Researcher: The surface our nanobody covers is a patch of strands and adjoining loops on a gamma-butyrobetaine hydroxylase-like N-terminal domain-containing protein from Planctomycetota.

Target: MPTADPTDIFEASPSELGITWKDGHRSVYSLHHLRISCPCATCNDLRGKYGPLVINRDTIRLKGVEPTGRYALQLLWNDGHQTGIYAWEFLREICSCPECAKKGAAKS

Starting nanobody: EVKLVESGGGLVQPGGSLRLSCAASGSITSIYVMGWYRQTPGKQRDLVADIRLLDITNYGDSVKGRFTISRDNTKNTVYLQMNSLKPEDTAVYYCYGVDLYLNKYWGQGTQVTVSS

The two are predicted to dock like this:
Amino acid sequence: MPTADPTDIFEASPSELGITWKDGHRSVYSLHHLRISCPCATCNDLRGKYGPLVINRDTIRLKGVEPTGRYALQLLWNDGHQTGIYAWEFLREICSCPECAKKGAAKS
Amino acid sequence: EVKLVESGGGLVQPGGSLRLSCAASGSITSIYVMGWYRQTPGKQRDLVADIRLLDITNYGDSVKGRFTISRDNTKNTVYLQMNSLKPEDTAVYYCYGVDLYLNKYWGQGTQVTVSS
Repeated sequence: MPTADPTDIFEASPSELGITWKDGHRSVYSLHHLRISCPCATCNDLRGKYGPLVINRDTIRLKGVEPTGRYALQLLWNDGHQTGIYAWEFLREICSCPECAKKGAAKS
Repeated sequence: EVKLVESGGGLVQPGGSLRLSCAASGSITSIYVMGWYRQTPGKQRDLVADIRLLDITNYGDSVKGRFTISRDNTKNTVYLQMNSLKPEDTAVYYCYGVDLYLNKYWGQGTQVTVSS
């Protein structure tokens, strides 16, 4: 399994966050994808009760991006949501590039 | 090893301006926070300004409106434009950086003296 060691975090576009990894892989995430994937307990409960989160793709934006705990990234959203702690390994797992999407489909 | 190299300090009259620069080198990972603290003898270092991911800036209350932090396109150099300088701005100014793994780096400091 490749390790999830980031080397850079950048704004890929106004609606996309990018991460480069030590192994040379480059991930680009839509902000909508990141928001609907939030791993916090509240979002997990909502998914369990109501299915996939409903988030407006056109208006969701980041207010802040803060590395935390040496192993994770906290995302602060313009909808006031800030409880999501995205482990580097989790971010690598939800990468939606064609190569990573193939691996994700195999796991499901 | 990460090094932060400061320049631009000096002596200036009240009301004058200075521009500080800090360049980061040697980092394998990006320095996601860069900025400036200042210290007078016998006191703790106080935040002057920093710039974070998404170019979010923070300023100490005593410098808001007078100081401006900015960063070059490569994200390796940060600048502090200091206008309307006052004697109470006299201090050693330290460049400060934090990388993605929360390692902290300090420059050696540059003296800013505001005196007639």

Modeller: Every structure and binding effect here is computed, not measured. Numbering is sequential along each chain, and the parent is the best design so far.

Researcher: My claim is that the nanobody variant S30K, L53I, N103Y binds better than the parent. Agree or disagree?

Modeller: Disagree; it is predicted to bind worse. In CDR1, K30 forms a salt bridge with target D8, but framework K75 loses its own. In CDR2, I53 keeps leucine's contacts, while in CDR3, Y103 trades a hydrogen bond to target R70 for packing.

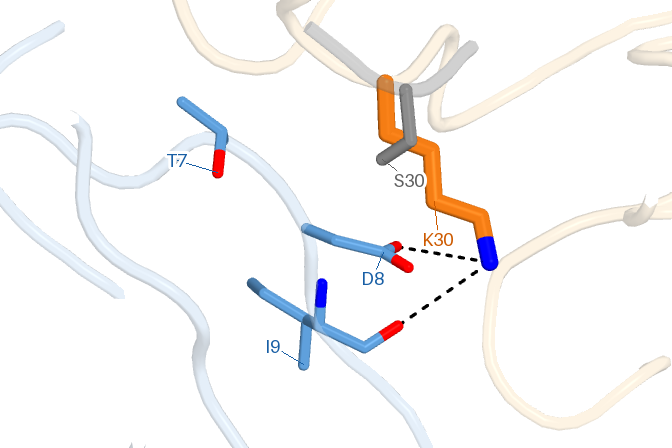
S30K beside target T7, D8 and I9, with the old side chain gray, the new orange and target residues blue. Throughout, dashed lines are the polar contacts of just the one model drawn; the text counts only contacts that most of the models share.

Researcher: Do T29S and Y101G cost us any binding?

Modeller: Yes, predicted binding falls sharply, and no reliable complex emerges. In the parent, T29 touches target T7, and Y101 rests against target P6 and hydrogen-bonds to its backbone. Removing that ring may matter, though neither change is isolated.

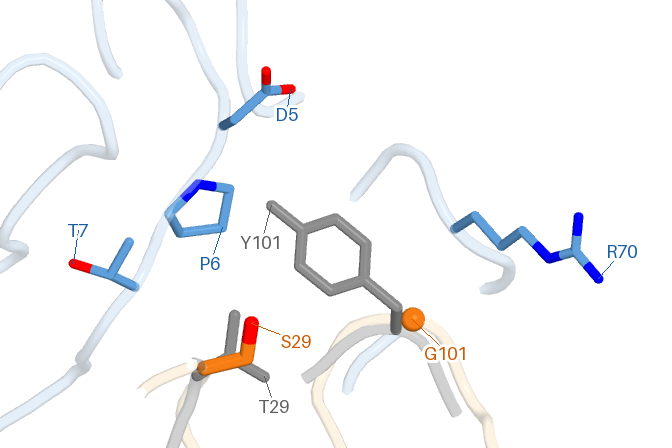
Y101G and T29S near target P6, T7 and R70.

Researcher: Do R52L, Y101K and L102I compromise recognition?

Modeller: Yes, modelled recognition suffers badly, leaving the nanobody's placement uncertain. Leucine cannot reproduce R52's salt bridge to target E66, and the CDR3 changes alter side chains that cover target P6 and P67 through R70.

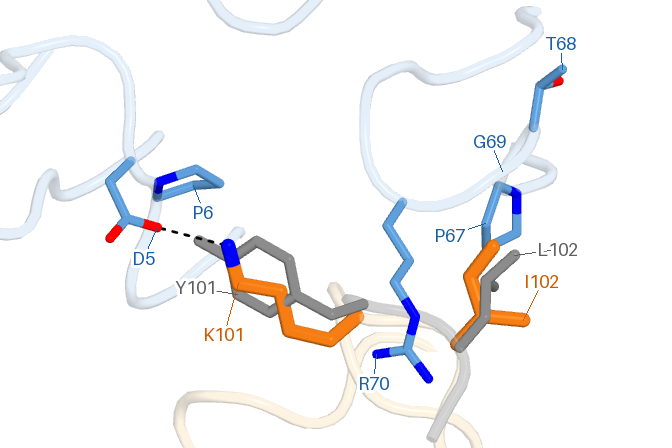
L102I and Y101K near target P6 and P67 through R70.

Researcher: Would you agree that R52N with L54N makes a better binder?

Modeller: No, it is predicted to be far worse, with no dependable binding mode. CDR2 gives up both the charge facing target E66 and the leucine against target L62 and V65, a greasy surface that probably suits asparagine poorly.

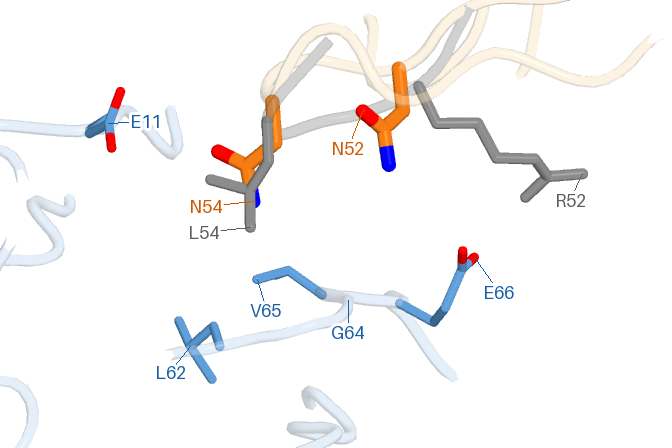
L54N and R52N, laid onto the parent's pose, near target L62, V65 and E66.

Researcher: Does L102Y alone cost anything?

Modeller: Yes, a great deal of predicted binding. The parent's L102 lies along target P67, T68, G69 and R70. Tyrosine may fit poorly there, but without a trustworthy structure that remains an inference.

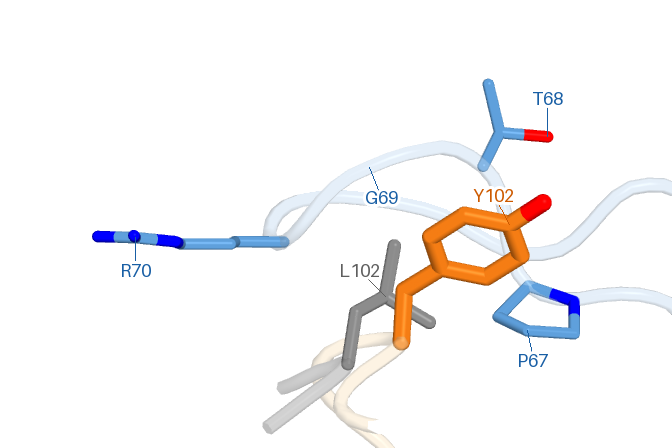
L102Y beside target P67 through R70.

Researcher: Is recognition compromised by Y32H, R52Y and N103D?

Modeller: Yes, it weakens in the prediction. Binder H32 still meets target P67, and D103 gains a salt bridge to target R70. However, Y52 only grazes target E66, so that lost charge pair is a plausible cause.

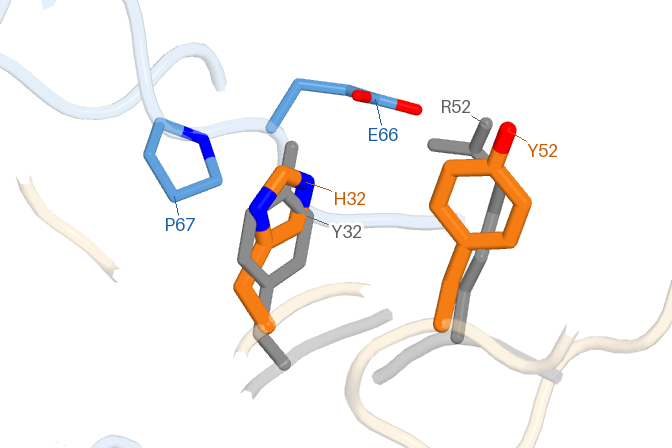
Y32H and R52Y beside target E66 and P67.

Researcher: Suppose I claim that D55N with N103D beats the parent.

Modeller: I disagree; predicted binding is about equal. Binder position 55 makes no lasting contact either way. D103 pairs with target R70, while packing on target T7 by T29 and on target L62 by L54 disappears.

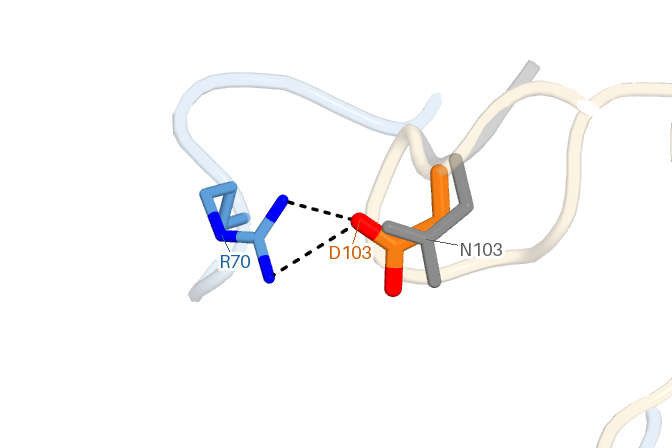
N103D beside target R70.

Researcher: Is there a cost to S30F, Y101G and L102N?

Modeller: Yes, a large predicted loss, with no convincing docked arrangement. Phenylalanine lacks the hydroxyl that S30 offers target D8, and CDR3 sheds two packing side chains at once. Their effects cannot be separated.

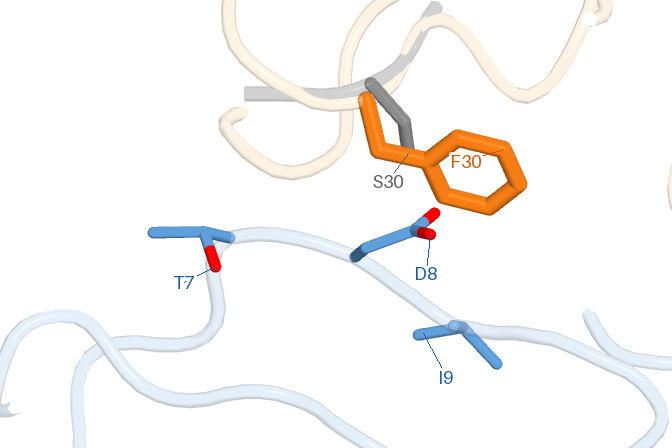
S30F, laid onto the parent's pose, near target T7, D8 and I9.

Researcher: Do Y32I, L100I and L102Y impair recognition?

Modeller: Yes, modelled recognition is poorer. Binder I32 keeps target P67, I100 exchanges target T7 and D8 for W88, and Y102 misses target T68 and R70. That reduced coverage fits the idea that tyrosine suits this spot poorly.

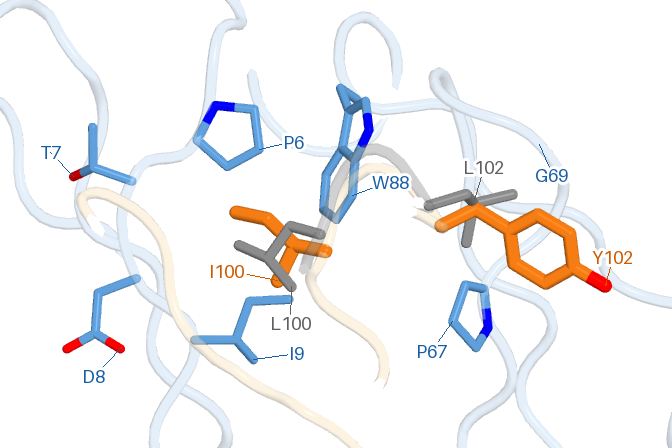
L100I and L102Y near target P6, I9, P67, G69 and W88.

Researcher: The T29R, Y101D, N103I variant binds better: agree or disagree?

Modeller: Disagree; it is expected to bind worse. R29 gains a salt bridge to target D5 and a hydrogen bond to target P6. But D101 loses tyrosine's hold on that proline, and I103 lets go of target R70, which may outweigh the gains.

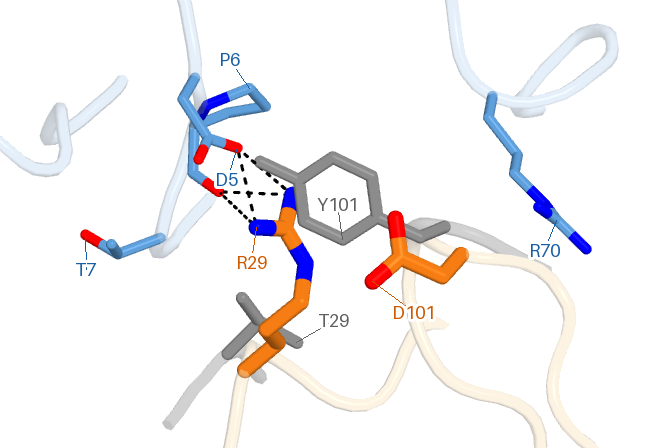
T29R and Y101D near target D5, P6 and R70.

Researcher: Does N103D by itself cost us binding?

Modeller: No cost; predicted binding holds. A salt bridge replaces the hydrogen bond to target R70. Perhaps the price of stripping water from the charges cancels their attraction.

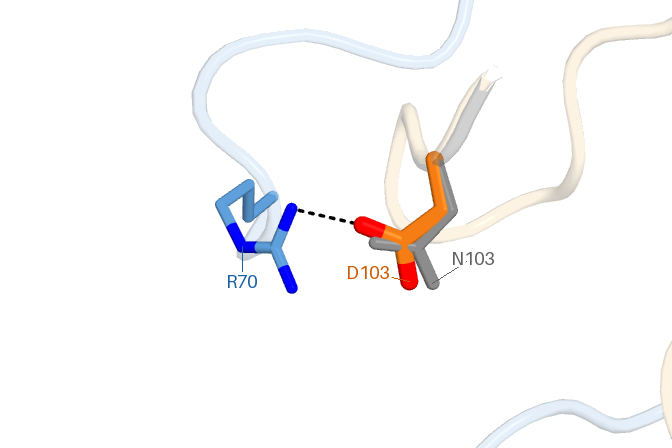
N103D with target R70.

Researcher: Do T29S, S30V and L100F compromise recognition?

Modeller: Yes, severely in the prediction, which settles on no clear complex. The parent's three residues all meet the target stretch from P6 to I9. A branched valine and a bulky phenylalanine could crowd it.

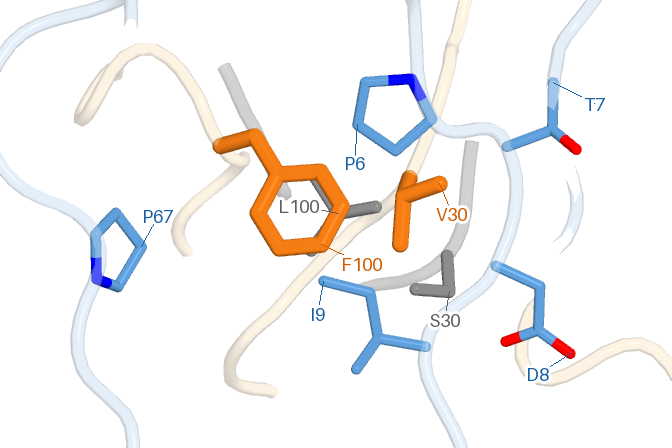
L100F and S30V near target P6 through I9 and P67.

Researcher: I claim that S30I, Y101G and N103D improve on the parent. Agreed?

Modeller: No, computed binding is weaker. I30 packs broadly but loses serine's hydrogen bonds to target T7 and D8. G101 keeps the backbone hydrogen bond to target R70, which D103 also engages, but abandons target P6.

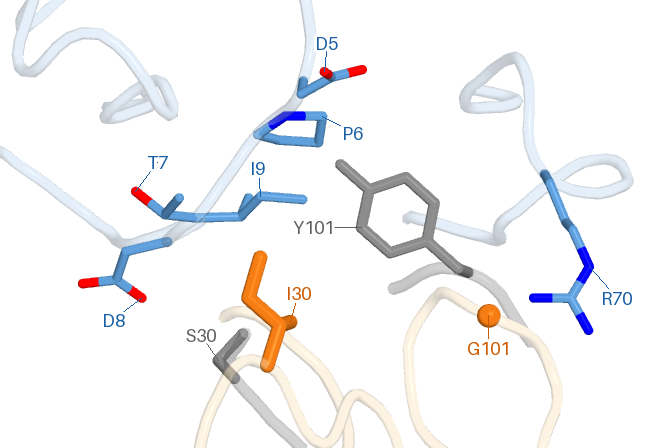
S30I and Y101G near target P6 through I9 and R70.

Researcher: Do S30G and L100I cost us anything?

Modeller: No, the variant gains predicted binding and becomes the parent. G30 hydrogen-bonds through its backbone to target D8, and I100 swaps that aspartate for target P67 while keeping P6, T7 and I9. Isoleucine may link the two target segments better, and glycine may let CDR1 adjust, but neither earns the credit alone.

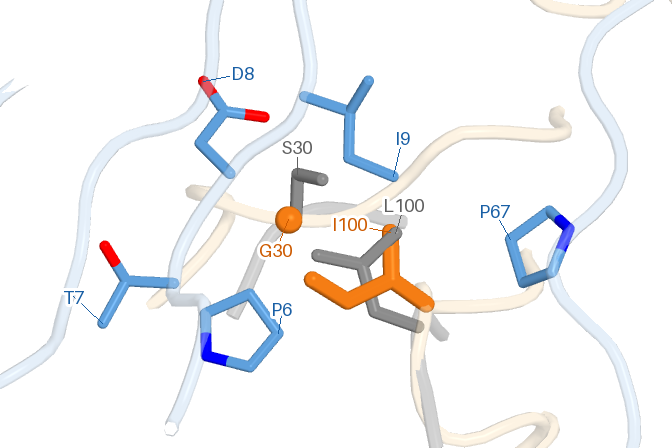
L100I and S30G near target P6 through I9 and P67.

Researcher: Does T29I compromise recognition in this new parent?

Modeller: No, predicted recognition improves, and the change is carried forward. Binder position 29 shifts its packing from target D8 to T7. Isoleucine keeps threonine's branching while adding nonpolar surface, which may suit T7's methyl group.

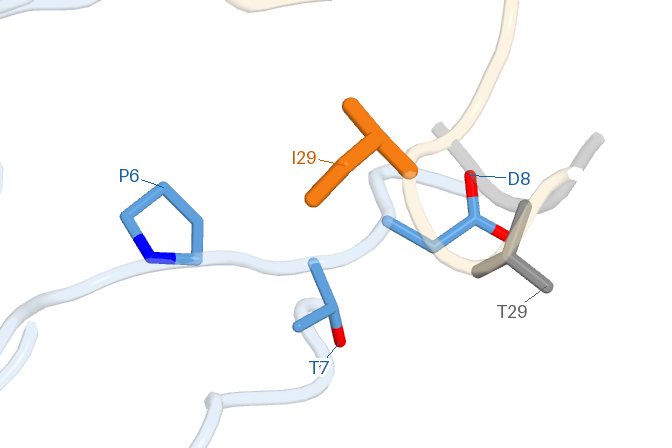
T29I beside target P6, T7 and D8.

Researcher: Adding I28D, V33L and L102N gives a better binder. Agree or disagree?

Modeller: Agree; it is predicted to bind better, and all three are kept. Binder position 28 still only brushes target T7, and 33 has no persistent contact. Where the parent's L102 leans on target P67 and G69, N102 hydrogen-bonds to their backbones. That may explain the gain, though L102N is not isolated and also appears in a much poorer variant alongside S30F and Y101G.

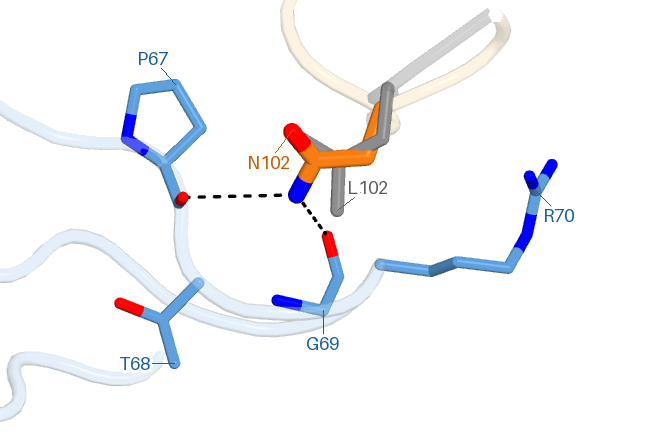
L102N beside target P67 through R70.

Researcher: Which design comes out best overall?

Modeller: That one, predicted to bind far better than the start. It carries I28D, T29I, S30G, V33L, L100I and L102N.

Its sequence: EVKLVESGGGLVQPGGSLRLSCAASGSDIGIYLMGWYRQTPGKQRDLVADIRLLDITNYGDSVKGRFTISRDNTKNTVYLQMNSLKPEDTAVYYCYGVDIYNNKYWGQGTQVTVSS

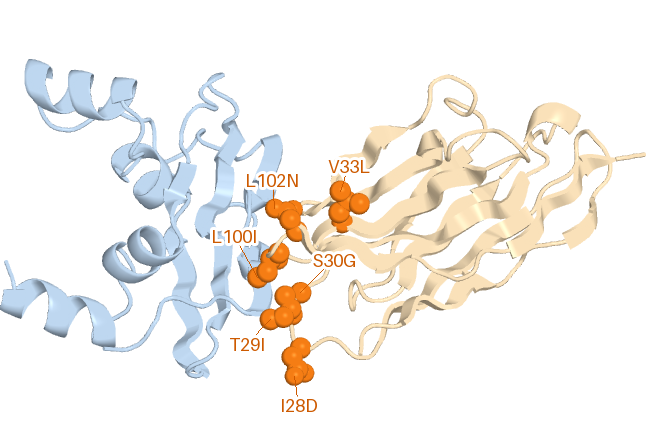
The final complex, with the target pale blue, the binder pale orange and side chains that differ from the start as orange spheres.

Researcher: What does this target want from a binder?

Modeller: The predictions favor aliphatic packing: I29 on target T7, I100 spanning target P6 through I9 and P67, and L53 and L54 around target V65. Binder Y32 covers target P67, and tiny G30 pairs backbone to backbone with target T7.

They also favor a positive R52 facing target E66, an aromatic Y101 against target P6 and R70 and, in that setting, a polar N102 bonding to the target backbone. Binder position 103 accepts asparagine or aspartate opposite target R70.

They disfavor tyrosine at binder position 102 and, judging only from combined changes, larger residues at 30 or replacing R52 or Y101. An added salt bridge does not by itself promise stronger predicted binding.